Side-chain recognition between a minibinder and a bacterial decarboxylase

The target is 2-oxo-4-hydroxy-4-carboxy-5-ureidoimidazoline decarboxylase from Pseudoalteromonas: MSSLKINNLNAAQAHQALEHCCAAPNWVSGMLNIMPFESKEHLYQSAQSVWDSLIESDYLAAFEGHPQIGDLSTLSKKYAATAQKAGHEQSGMSKANEAVLTKMIALNKEYLSTFGFIFIVCATGKTAEQMLKLIEQRIHNPRSTELNIAAGEQAKITTIRLESLL

The starting design is a 77-residue minibinder: MTKEERQKKADELMEEAKKEAERLRSLRKGGKITREQWKDKLEELAVKYLVLISGALKDGNASPALILKVYYAVQQA

A model of the two together, with the target as the first chain:
Amino acid sequence: MSSLKINNLNAAQAHQALEHCCAAPNWVSGMLNIMPFESKEHLYQSAQSVWDSLIESDYLAAFEGHPQIGDLSTLSKKYAATAQKAGHEQSGMSKANEAVLTKMIALNKEYLSTFGFIFIVCATGKTAEQMLKLIEQRIHNPRSTELNIAAGEQAKITTIRLESLL
Amino acid sequence: MTKEERQKKADELMEEAKKEAERLRSLRKGGKITREQWKDKLEELAVKYLVLISGALKDGNASPALILKVYYAVQQA
């Protein structure tokens, strides 16, 4: 019997802990039905197996577990205002930096408008340049292709979060 | 501080931001804050760490790459 932290939780606690890893209700219930997990390997394998059995509506539910904290223009505007209050008003953004940020703002807005869900990317181990390249490439995918890629990225995020259950 | 040391401090601040974002998500899931409060607090968190990280790097203004990295780290931590 494994000493995994998740196996020692009651049903309500386990539900909350799993929901922290992935917000899709059918993923959470699928994992609860497998408990107790026999090992770390069994936990990770179960997480992927349940995820692979899901459908589009489940994947969309998982994506909605991430906040829509506004678009990049809202964040950039609030950052600029905060920096201005700190006396950095004369710090100007270079022309090249403004163009890159403007493109990223437009791409994130267009992505959401095009696909109906936010741009999902597992940022662990990626540079900002890699993330920029990814959205530039992915915005042109057919929606069904993009949904599958986004689901794959969500699975990576979920896998990272599983460490909290050990 | 060297460029490498500044980057290491920036990375530590990024990890702090992710941990705080996860704490806020826990508060939202536990019903302690509303979804609108959660969005607002995450935006405040992102702005805070953009200032802290850009300061640690001595960049003057956050680069678009940094803004993007903090945005996704907070949204998807």

The site combines target loops, notably His66 to Asp71 and Ile118 to Thr124, with helices bearing Leu72, Leu75, Tyr79, Leu101 and Met104. The binder meets it mainly through helices 2 and 3, while helix 1 reaches target Glu19 and His20. All structures and binding effects described here are computed, not measured. Each design is built from and compared with the best so far, called the reference.

The first design carries Arg25→Lys and Gln75→Met, and is predicted to perform on par with the starting reference. In helix 1, Lys25 keeps arginine's packing and hydrogen bond with target His20. In helix 3, position 75 gives up packing against target Pro67, Ile69 and Ile118, while its backbone bonds to target His66. Neither mutation is kept.

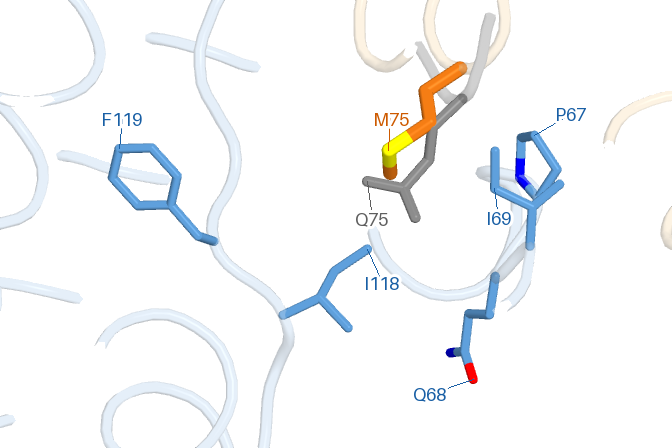
Gln75→Met, with the old side chain gray, the new one orange, and target residues including Pro67, Ile69 and Ile118 blue. In every panel, a dashed line is a polar contact in that particular model; only those that persist from model to model count as bonds in the text.

Leu68→Ile, in helix 3, favors predicted binding. Leucine touches target Leu72 and Met104; isoleucine retains both and adds Val100, Leu101 and Ala128. The side chains are equal in size, so the gain probably comes from shape, with a branch nearer the backbone fitting this nonpolar patch more closely. This design becomes the reference.

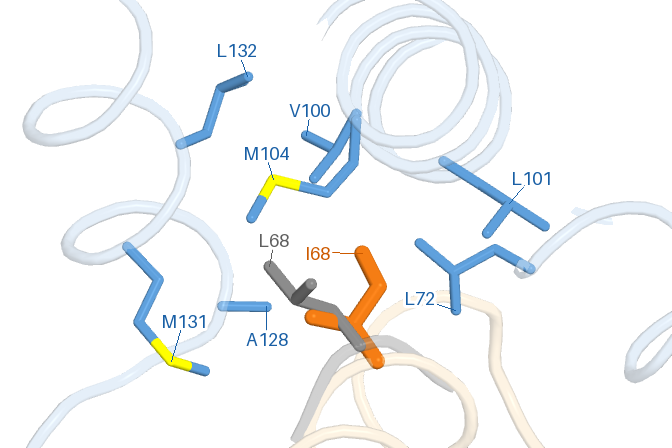
Leu68→Ile among target Leu72, Val100, Leu101, Met104 and Ala128.

With Asn61→Asp and Gln75→Val, modelled binding is impaired. Early in helix 3, Asp61 replaces a hydrogen bond to target Gln90 with bonds to the backbone of Gln90, Ser91 and Gly92. Val75 lies against target Pro67 and Ile69, but the position loses its hydrogen bonds to His66 and Pro67 and its contact with Ile118. Either mutation could be responsible, and both are dropped.

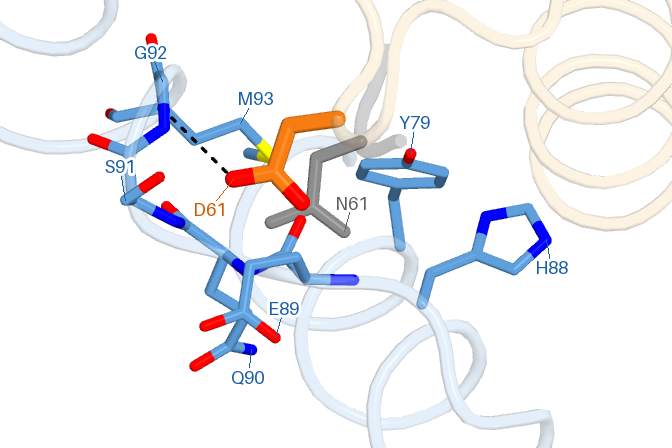
Asn61→Asp beside target Gln90, Ser91 and Gly92.

Pairing Asn61→Asp with Gln75→Ile gives a design expected to match the reference, which stays. Asp61 now only grazes the target, and Ile75 meets the same target residues as valine did. Since this design and the previous one differ only at position 75, the larger isoleucine appears better tolerated, though the contacts do not show why.

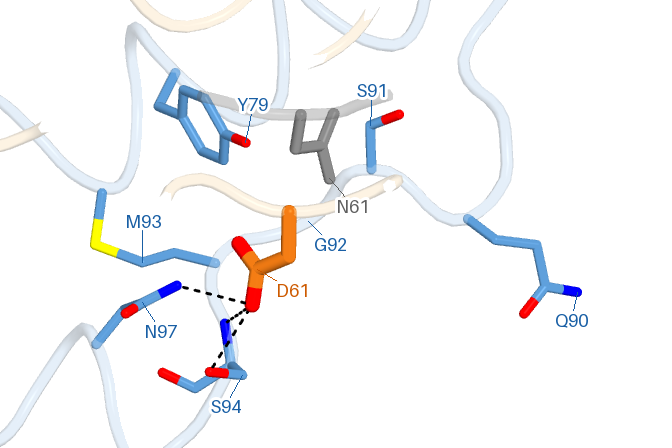
Asn61→Asp near target Tyr79, Ser91, Gly92 and Met93.

Together, Tyr71→Trp and Tyr72→Phe in helix 3 have a neutral influence on computed binding. Trp71 preserves packing with target Ile69, Leu72 and Leu75 and extends to Asp71 and Asn108. Phe72, lacking a hydroxyl, loses the hydrogen bond to target Asn108, and also parts from Met104. Gains and losses may cancel, and the reference stands.

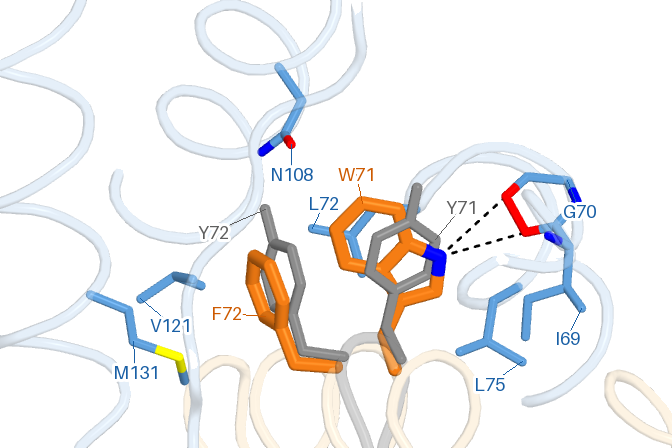
Tyr71→Trp and Tyr72→Phe with target Ile69, Leu72, Asn108 and Met131.

Predicted binding is impaired by Leu42→Lys combined with the reversal Ile68→Leu. In helix 2, Lys42 still rests against target Pro67 and Ile69, but brings a charge to nonpolar neighbors. Leu68 loses target Val100. Leucine has already ranked below isoleucine there, so any separate cost of the lysine is uncertain. The pair is discarded.

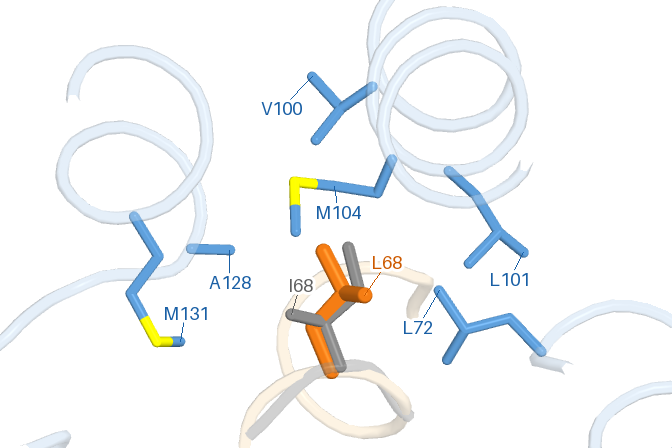
Ile68→Leu facing target Leu72, Val100, Leu101 and Met104.

The Lys29→Ser, Tyr71→Leu design performs about as well as the reference in the prediction, and is not adopted. In helix 1, Ser29 forfeits the salt bridge to target Glu19. Leu71 holds on to target Ile69 and Leu75 but loses Leu72 and the hydrogen bond to the Gly70 backbone. Neither polar interaction seems essential, although new contacts from binder Arg25 and Arg35 may compensate.

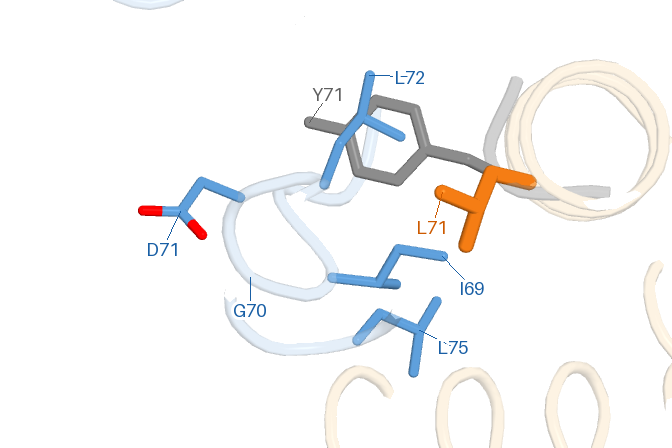
Tyr71→Leu alongside target Ile69, Gly70, Leu72 and Leu75.

Val47→Glu with Gln75→Ala has little influence on modelled binding. In helix 2, Glu47 retains target Lys78 but leaves Tyr79 and Thr82. Ala75 touches only target Ile69, without the former hydrogen bonds. That so short a residue is tolerated suggests glutamine contributes little here. The reference remains.

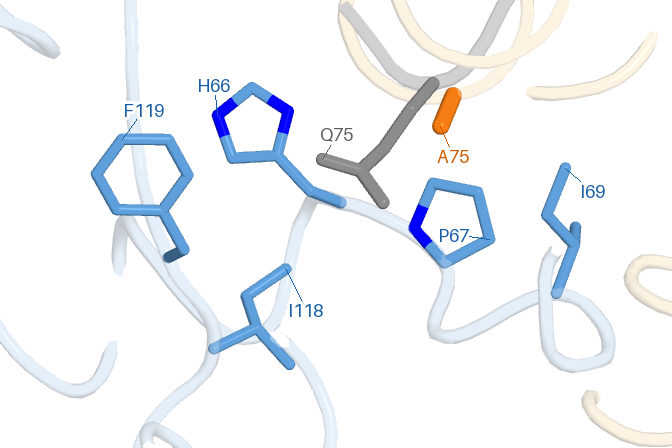
Gln75→Ala near target His66, Pro67, Ile69 and Ile118.

With Val47→Asn and Ile67→Thr, computed binding is essentially unchanged. Asn47, like glutamate, keeps only target Lys78, while Thr67 in helix 3 trades target Leu101 for Leu75. Position 47 thus appears to accept polar side chains, as suits a place beside a lysine. Neither mutation is carried forward.

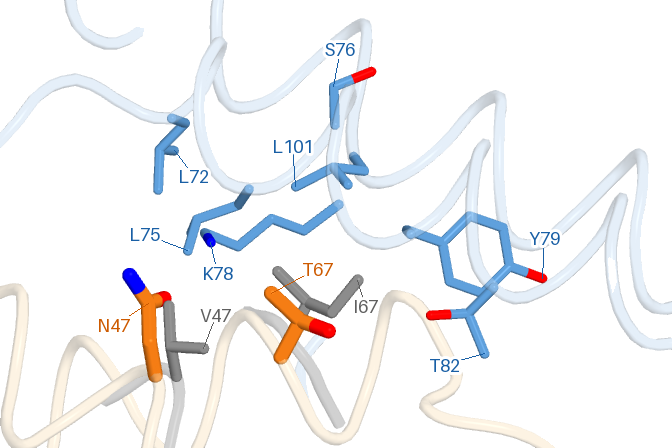
Val47→Asn and Ile67→Thr with target Leu75, Lys78, Tyr79 and Leu101.

A design combining Lys29→Phe and Tyr72→Phe is predicted to outperform the reference. Phe29 exchanges the salt bridge for broader packing across target Glu19, Ala23 and Gly65, and binder Glu22 gains a salt bridge to target Arg161. Phe72 keeps its nonpolar neighbors but cannot bond to target Asn108. A better seated helix 1 is a plausible cause, though neither mutation is tested alone. Both enter the reference.

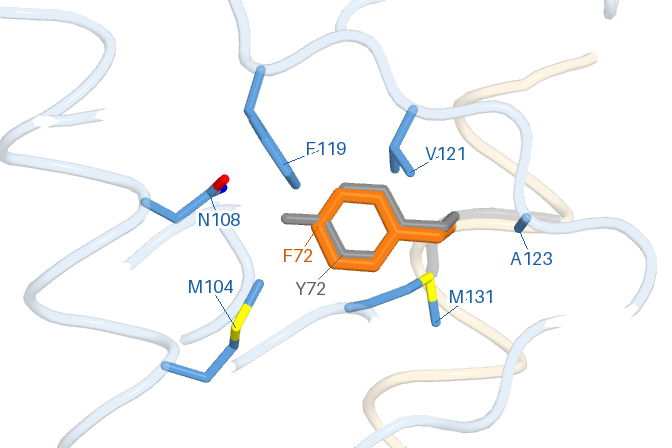
Tyr72→Phe among target Met104, Asn108, Phe119, Val121 and Met131.

Ala46→Gly and Leu50→Ala, both in helix 2, together disfavor predicted binding. Both original residues pack against target Leu75; afterward Gly46 scarcely reaches it, and Ala50 retains only target Tyr79. The smaller residues probably leave this hydrophobic surface poorly covered, and glycine may also loosen the helix. The pair is rejected.

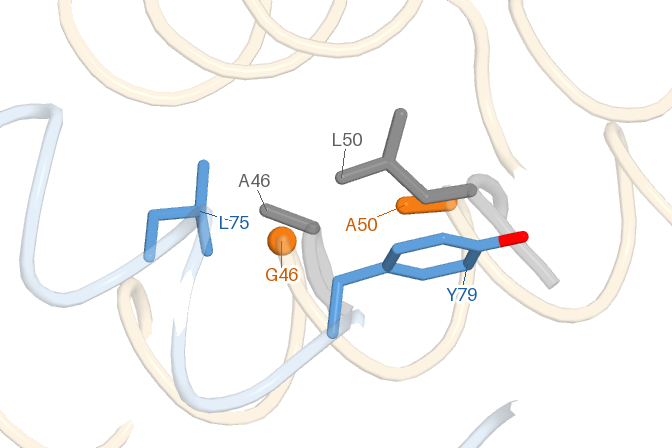
Ala46→Gly and Leu50→Ala opposite target Leu75 and Tyr79.

In the Leu42→Met, Ile68→Lys design, modelled binding is impaired. Met42 keeps target Pro67 but loses Ile69, and Lys68 keeps target Met104 but loses Leu101 and Ala128. Nearby, binder Phe72 also sheds some packing. Placing a charge in a hydrophobic patch is likely to be costly, although the methionine may share the blame. Neither is retained.

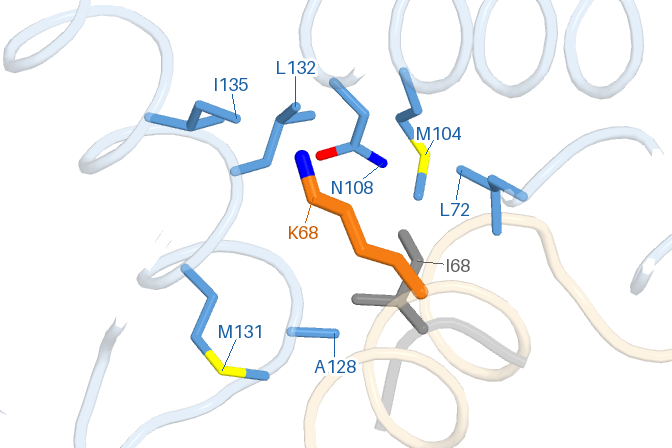
Ile68→Lys amid target Leu72, Met104, Ala128 and Met131.

With Tyr71→Ala and Gln76→Val, the binder is expected to perform worse than the reference. Ala71 hardly reaches target Ile69, Leu72 and Leu75, which the ring covered. At the end of helix 3, Val76 touches target His66 and Ile157, but the hydrogen bonds to His66, Ala123 and Arg161 disappear. Lost packing and lost polar anchoring could both matter, and the design is set aside.

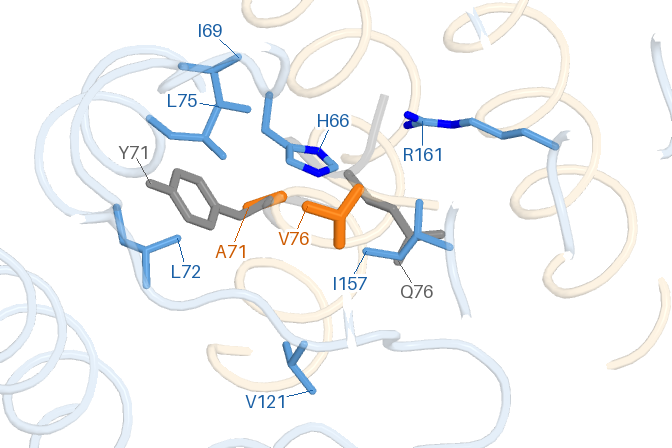
Tyr71→Ala and Gln76→Val with target His66, Ile69, Leu75 and Ile157.

Pro64→Leu, early in helix 3, disfavors binding in the model and is not kept. Both residues meet target Asn97, Val100 and Leu101, so the local contacts do not explain the result. Binder Arg25, Lys69 and Gln75 lose contacts elsewhere, hinting that the compact, rigid proline helps set how the binder sits.

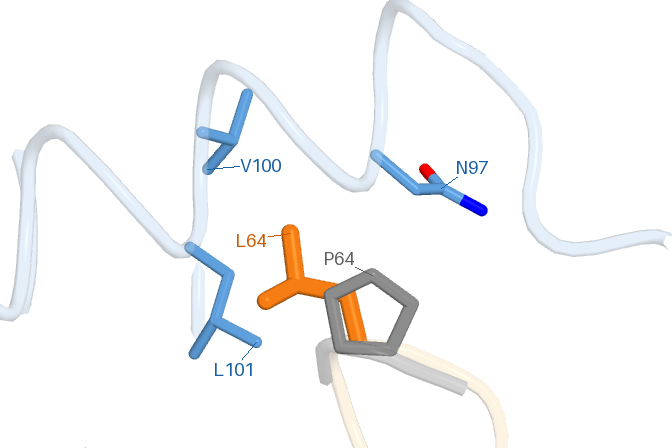
Pro64→Leu against target Asn97, Val100 and Leu101.

With Lys39→Glu and the reversal Phe72→Tyr, predicted binding is improved. In helix 2, Glu39 retains target Pro67 and adds packing with Gln68 and a hydrogen bond to its backbone. Tyr72 recovers the bond to target Asn108 while losing Phe119. The added polar contacts may account for the gain, but their shares cannot be separated. Both mutations pass into the reference.

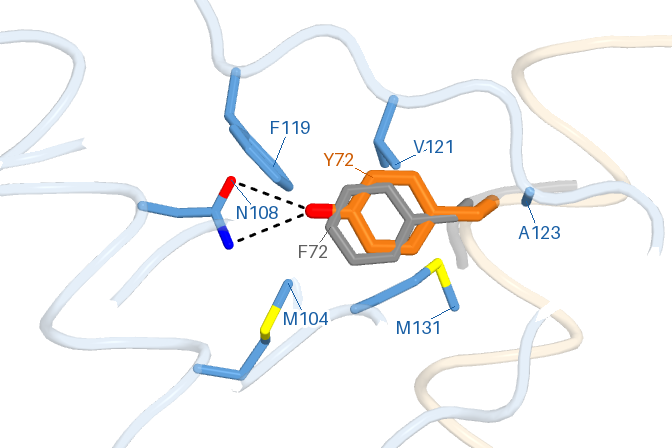
Phe72→Tyr beside target Met104, Asn108, Val121 and Met131.

The Gln75→Trp design is computed to perform better than the reference, and replaces it. Glutamine here touches only target Pro67, whereas tryptophan spans His66, Pro67, Ile120 and Ile157. Neighboring binder Gln76 also gains a hydrogen bond to target Thr124. The broad indole ring seems to fill space between the target loops that methionine, valine, isoleucine and alanine did not bridge in earlier designs.

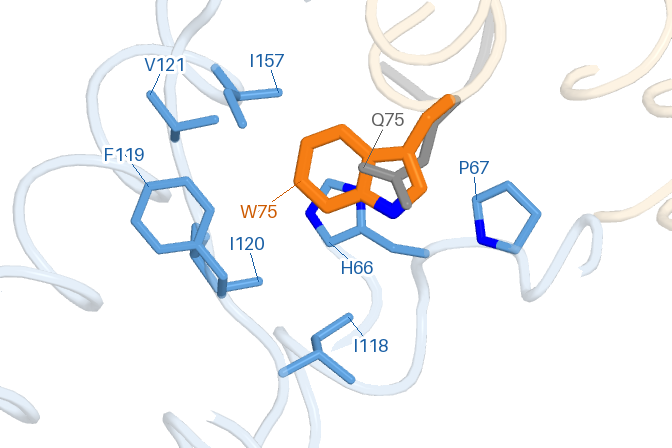
Gln75→Trp among target His66, Pro67, Ile120 and Ile157.

Ser63→Ile and Lys69→Glu, both in helix 3, jointly favor predicted binding. Serine has no lasting contact, while Ile63 offers nonpolar surface to target Tyr79 and Met93. Glu69 stays against target Thr127, adds Ala128, and shifts its hydrogen bond from the backbone of Lys126 to that of Ala128. Either change may supply the benefit, and both are kept.

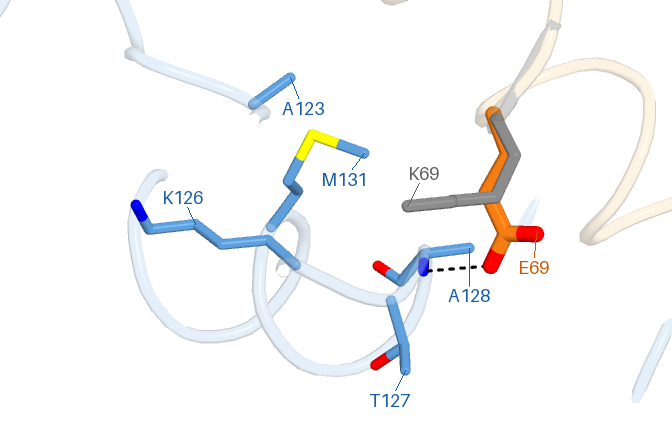
Lys69→Glu beside target Lys126, Thr127 and Ala128.

This last design is the best overall, ranking far above the start with a confidently predicted interface. It carries Lys29→Phe, Lys39→Glu, Ser63→Ile, Leu68→Ile, Lys69→Glu and Gln75→Trp, giving the sequence: MTKEERQKKADELMEEAKKEAERLRSLRFGGKITREQWEDKLEELAVKYLVLISGALKDGNAIPALIIEVYYAVWQA

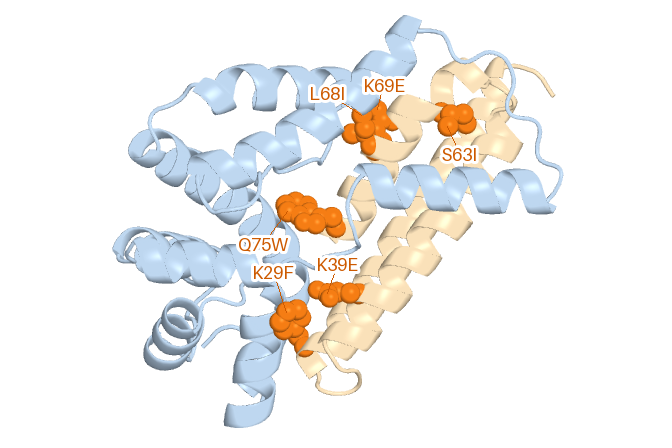
The final complex, with the target pale blue, the binder pale orange, and side chains that differ from the start as orange spheres.

The predictions favor a binder whose helix 3 fits closely against the target's nonpolar surfaces. The clearest evidence, from single mutations, supports proline at binder position 64, isoleucine at 68 against target Leu101 and Met104, and tryptophan at 75 between target Pro67 and Ile120. Paired mutations suggest keeping binder Leu42, Ala46 and Leu50, a large hydrophobic residue at 71, an aromatic ring at 72 and a hydrogen-bonding glutamine at 76. Around this core, also on paired evidence, the models favor nonpolar Phe29 and Ile63, and glutamates at 39 and 69 that bond to the target backbone. Position 47 is permissive. The predictions argue against shrinking the side chains that cover target Leu75, placing lysine at the hydrophobic positions 42 and 68, and exchanging Pro64 for leucine.